Mutating a nanobody against an archaeal thioredoxin-like fold protein

The target was a thioredoxin-like fold domain-containing protein from Archaea: MKIEVFHSDPPCKKCQKSSEIAKKVAEEFEDITVEDFGPNDGRFDELGIMMTPTTVIEEQILKQGGVPREEEVRKAIQKFKGD

The starting nanobody, numbered sequentially along its chain, was: EVQLQASGGGLVQPGGSLRLSCAASGIIASSVDMSWYRQAPGKQREVVATIFVLGSKFYQDSVEGRFTISRDMAKNTVYLQMNSLKPEDTAVYFCNALLNRGGILTYWGQGTQVTVSS

All structures and binding outcomes here were computed predictions, not laboratory measurements.

1. The first step changed D to F at position 33, V to L at 53, F to R at 58 and R to F at 101. This variant was predicted to bind less tightly than the starting design, which remained the current lead. Originally, binder V53 lay against target Q60, F58 against target M51, and R101 against target L47 and I61, while D33 only grazed that isoleucine. The variant could not be placed reliably, so no single mutation could be blamed.

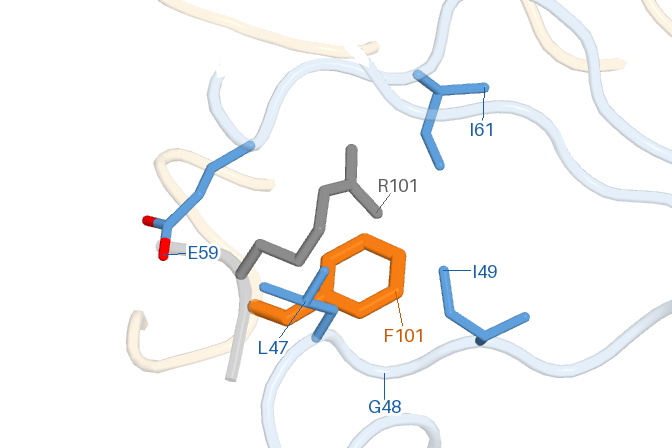
R to F at binder position 101 is overlaid on the earlier pose, with the old side chain gray, the new one orange, and target L47, G48, E59 and I61 blue. These views use one predicted model apiece and draw its polar contacts as dashes; the text goes by what most predictions agree on, which may be fewer bonds.

2. With F to Q at position 52, V to S at 53, F to S at 58 and R to K at 101, the computed verdict was impaired binding. Binder F52 had rested on target I61 and Q64, with V53 and F58 meeting target Q60 and M51. No dependable pose emerged, but making these hydrophobic side chains polar plausibly removed useful packing.

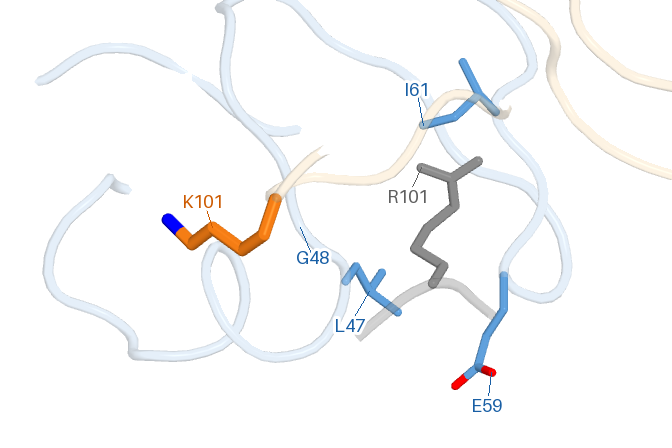
R to K at binder position 101 is overlaid on the earlier pose beside target L47, G48, E59 and I61.

3. When the binder carried F to L at position 52 and R to K at 101, its predicted affinity fell. Leucine kept the hydrophobicity and lysine the charge, yet the binding geometry became uncertain. The flat aromatic ring against target I61 and Q64 may have mattered, or arginine's reach across target L47 and I61, or both.

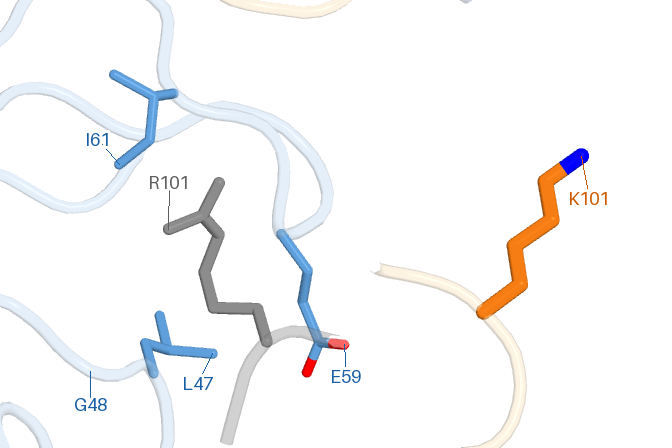
Target L47, G48, E59 and I61 surround R to K at binder position 101, laid onto the earlier pose.

4. For A to V at position 29, L to F at 54, N to R at 100 and L to A at 105, modelled binding moved essentially neither up nor down, and the current lead was kept. Binder L54 had touched target Q60, L62, K79 and F80; phenylalanine lost K79 and added I57, I61 and A76. Unlike N100, binder R100 engaged the target, hydrogen bonding to its L47 backbone, leaning on its I61, and reaching its Q60 through a main-chain hydrogen bond. Binder I104 also gained target L47, while positions 29 and 105 stayed unengaged. The added contacts brought no net benefit, perhaps because gains and costs cancelled.

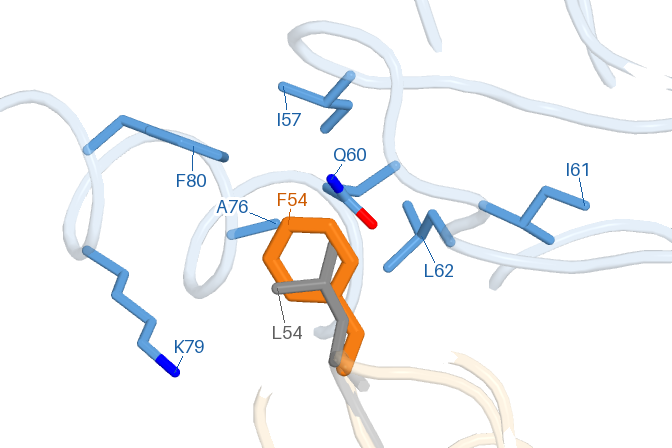
L to F at binder position 54 is shown among target I57, Q60, I61, L62, A76, K79 and F80.

5. After I to T at position 28, L to F at 54, L to V at 98 and T to S at 106, predicted affinity was diminished relative to the current lead. Of the replaced residues, only L54 had held steady contacts, with target Q60, L62, K79 and F80. That made the larger ring a suspect, but it had been tolerated in step 4, and without a trustworthy pose the cause stayed open.

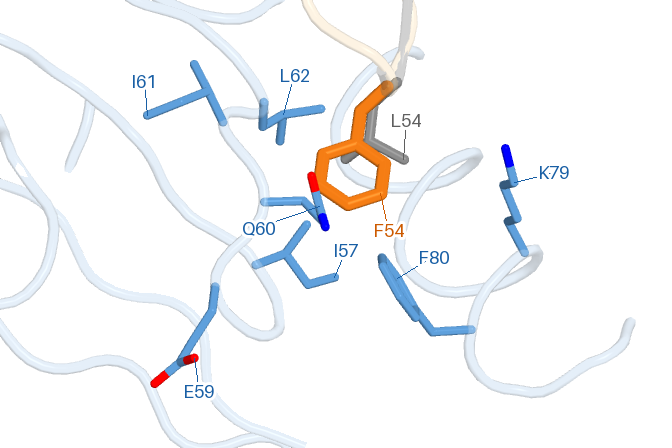
L to F at binder position 54 is overlaid on the earlier pose near target Q60, L62, K79 and F80.

6. The variant with K to L at position 57 and I to L at 104 was expected to bind more tightly, and it became the current lead. In CDR2, K57 had only brushed target K63, and leucine made no lasting contact. In CDR3, L104 settled against target G48, where isoleucine had lacked a steady partner. Removing a positive charge near a target lysine may have helped, as may leucine's different branching against a glycine loop.

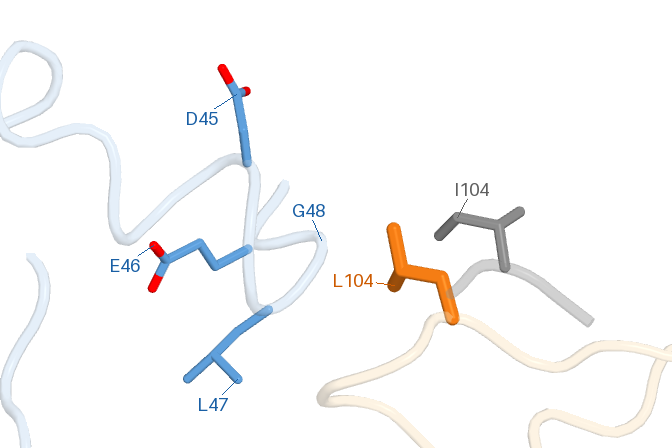
I to L at binder position 104 is shown beside target D45, E46, L47 and G48.

7. With F to W at position 58 and N to R at 100, the computed verdict was a large improvement, and both mutations were carried forward. The broader ring of binder W58 kept target M51 and added Q64. Binder R100, replacing an unengaged asparagine, hydrogen bonded to the target's L47 backbone and lay along its L47 and I61, contacts that binder R101 gave up. Arginine seemed suited to this patch, offering a long aliphatic stem and a tip that donates hydrogen bonds. Neither mutation's share was isolated.

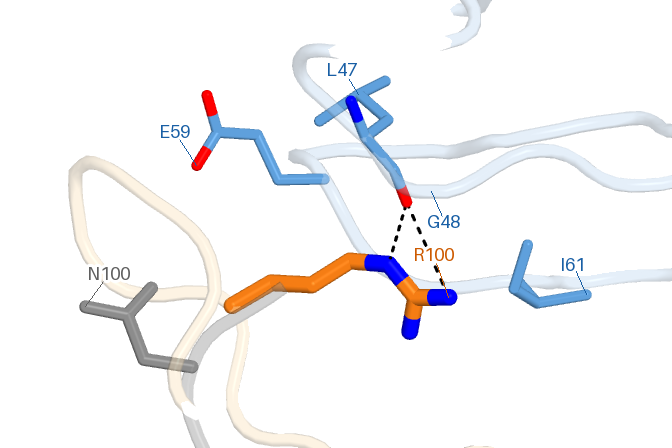
N to R at binder position 100 is shown with target L47, G48, E59 and I61.

8. When the binder carried I to P at position 28, its predicted affinity rose, and the mutation joined the current lead. Neither residue at this CDR1 position touched the target consistently, so contacts did not explain the gain. Proline restricts backbone motion and might have steadied a useful loop shape.

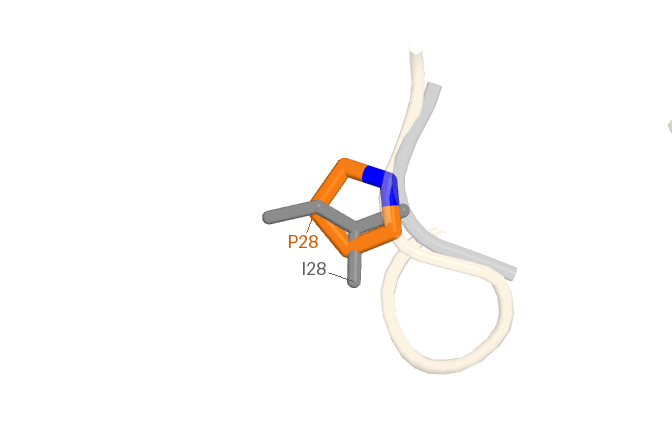
I to P at binder position 28 is shown with no target residue close enough to draw.

9. For V to L at position 53, L to I at 54, S to G at 56 and L to F at 104, the direction of modelled binding was steeply downward. Binder V53 and L54 had together covered target Q60, L62, K79 and F80, S56 had hydrogen bonded to the target's L62 backbone, and L104 had met target L47. The variant had no reliable placement. Glycine removed serine's hydroxyl, while the other mutations reshaped hydrophobic side chains, and any of these could have been costly.

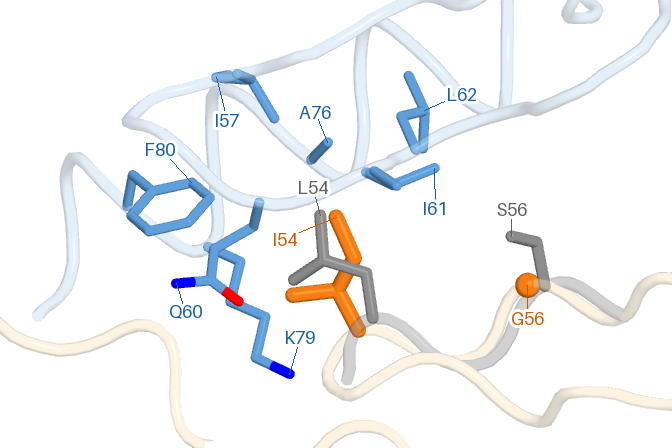
L to I at binder position 54 and S to G at 56 are shown near target Q60, I61, L62, K79 and F80.

10. After W to S at position 58 and R to W at 100, predicted affinity was greatly diminished. Binder W58 had spanned target M51 and Q64, and R100 had bonded to the target's L47 backbone while touching its I61. The new arrangement was uncertain, but serine was probably too small to replace the ring, and tryptophan a poor mimic of arginine's flexible reach.

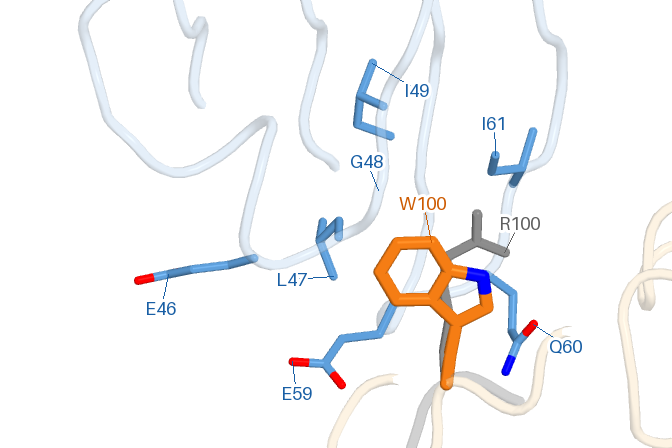
R to W at binder position 100 is overlaid on the earlier pose near target L47, G48, Q60 and I61.

11. The variant with A to V at position 29 was expected to bind about as well as the current lead, and it was not kept. This CDR1 position formed no stable target contact before or after, so the extra methyl groups apparently had little to contribute.

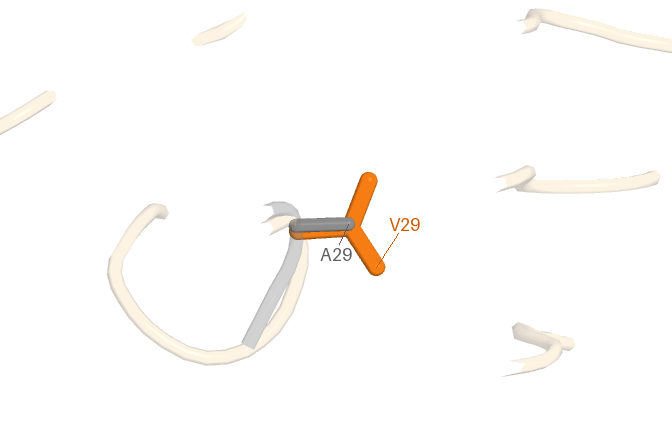
A to V at binder position 29 is shown with no target residue within drawing range.

12. With V to A at position 32, L to V at 98, L to R at 99 and T to S at 106, the computed verdict was improvement, making this the current lead. None of these CDR1 and CDR3 positions held a steady target contact before or after. However, binder R100 gained a hydrogen bond to the target's G48 backbone, and binder R101 formed a salt bridge with target E58 and rested against E59. The mutations may have repositioned CDR3, bringing its positive charge to those acidic residues. Those at 98 and 106 had also appeared in step 5's setback, so the accompanying changes evidently mattered.

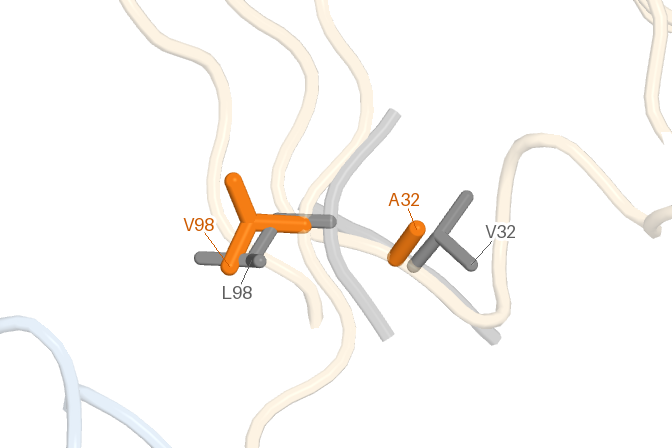
V to A at binder position 32 and L to V at 98 are shown with no target residue near enough to draw.

13. When the binder carried D to W at position 33, S to F at 56, W to P at 58 and L to I at 104, its predicted affinity fell sharply. Binder D33 had skimmed target I61, S56 had bonded to the target's L62 backbone, W58 had covered target M51 and Q64, and L104 had met target L47 and G48. No convincing pose remained. Added bulk at 33 and 56, the missing hydroxyl, the lost ring at 58 and altered branching at 104 were all possible causes.

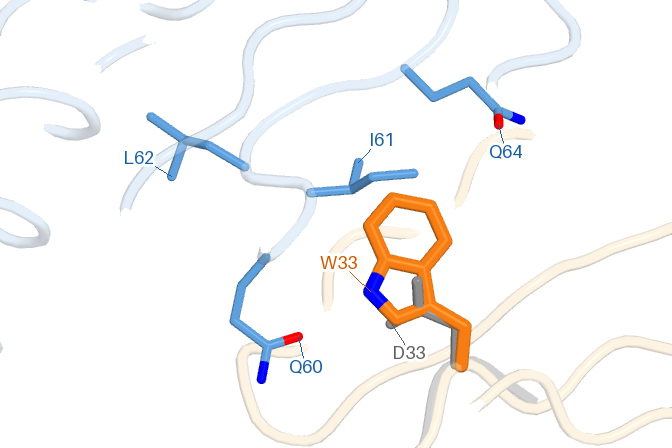
D to W at binder position 33 is overlaid on the earlier pose beside target Q60, I61, L62 and Q64.

14. For V to W at position 53 alone, modelled binding moved downward. Valine had touched only target Q60, whereas tryptophan kept that contact and extended to K79 and F80 on a target helix. The wider footprint did not explain the loss. One possibility was that the bulky ring crowded binder L54, which already occupied that surface.

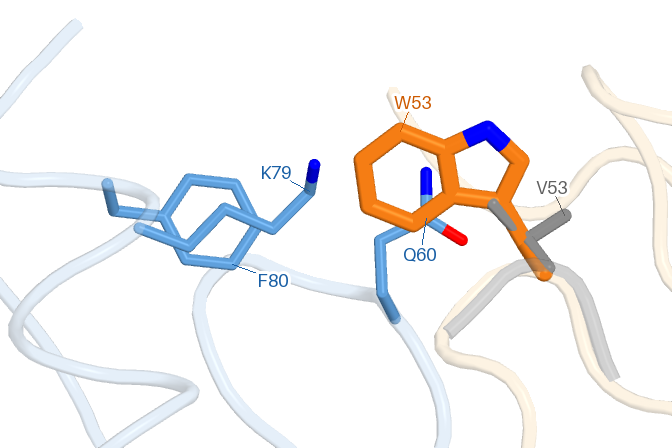
V to W at binder position 53 is shown with target Q60, K79 and F80.

15. After L to F at position 54 and W to F at 58, predicted affinity was greatly diminished. Binder F54 retained target Q60, L62, K79 and F80 and added I61 and A76, while binder F58 kept target M51 but lost Q64. This echoed step 4, where R100 brought no net gain alongside the same phenylalanines. Leucine at 54 with tryptophan at 58 appeared the better fit, although their effects were not separated.

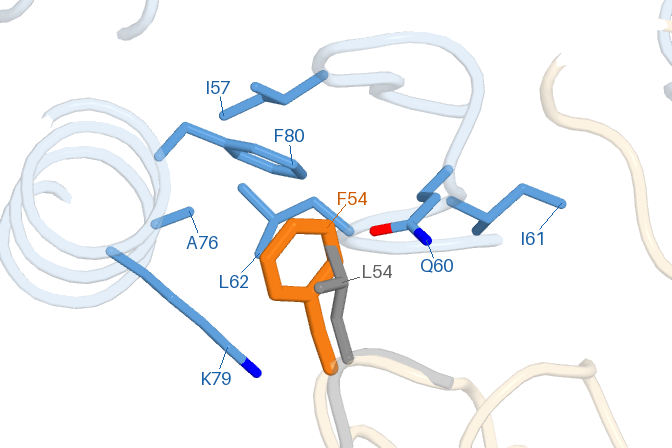
L to F at binder position 54 is shown against target Q60, I61, L62, A76, K79 and F80.

16. The variant with L to K at position 54 and L to Y at 104 was expected to bind far less tightly than the current lead. Binder L54 had nestled among target Q60, L62, K79 and F80, and L104 against target L47 and G48. The variant's position was unresolved. Lysine would likely have brought charge into a largely hydrophobic site beside another lysine, and tyrosine may have been too large for the target loop.

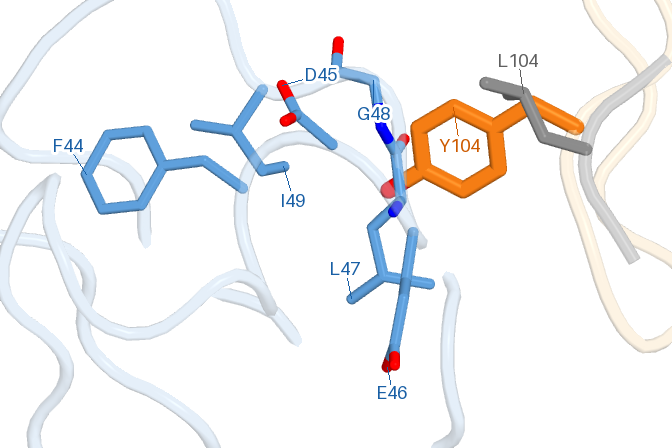
L to Y at binder position 104 is overlaid on the earlier pose near target D45, E46, L47 and G48.

The best design was the one from step 12, which accumulated the mutations of steps 6, 7, 8 and 12. It had a confidently modelled interface and was predicted to bind far better than the start.

Its sequence was: EVQLQASGGGLVQPGGSLRLSCAASGIPASSADMSWYRQAPGKQREVVATIFVLGSLWYQDSVEGRFTISRDMAKNTVYLQMNSLKPEDTAVYFCNAVRRRGGLLSYWGQGTQVTVSS

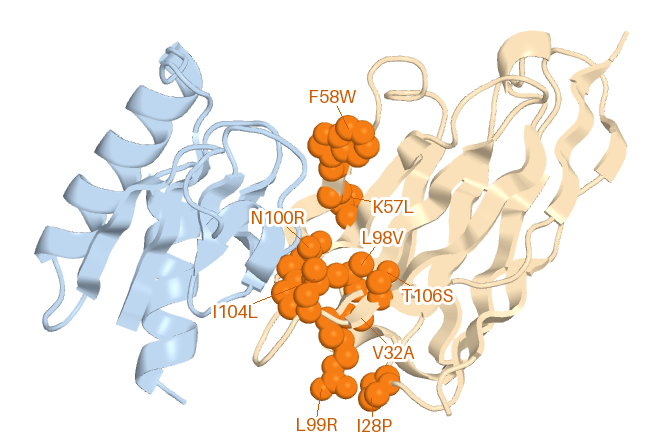
The final complex is shown with the target pale blue, the binder pale orange, and side chains that differ from the start as orange spheres.

Against this target, the predictions favored an interface carried by CDR2 and CDR3. In CDR2, that meant aromatic F52 on target I61 and Q64, compact V53 on target Q60, aliphatic L54 among target L62, K79 and F80, small polar S56 bonding to the target's L62 backbone, and broad W58 across target M51 and Q64. In CDR3, it meant R100 bonding to the backbone of target L47 and G48, L104 lying against the same residues, R101 pairing with target E58, and the G102 backbone bonding to target E59. Away from the interface, they favored proline at binder position 28.

The predictions disfavored tryptophan at binder position 53. Less specifically, because the mutations came in groups, they disfavored variants that removed the ring at 52, shrank 58, put charge at 54, replaced S56 or either interface arginine, or made 104 aromatic. Overall, they favored well-fitted hydrophobic side chains and hydrogen bonds to the target's backbone over bulk that merely touched more of its surface.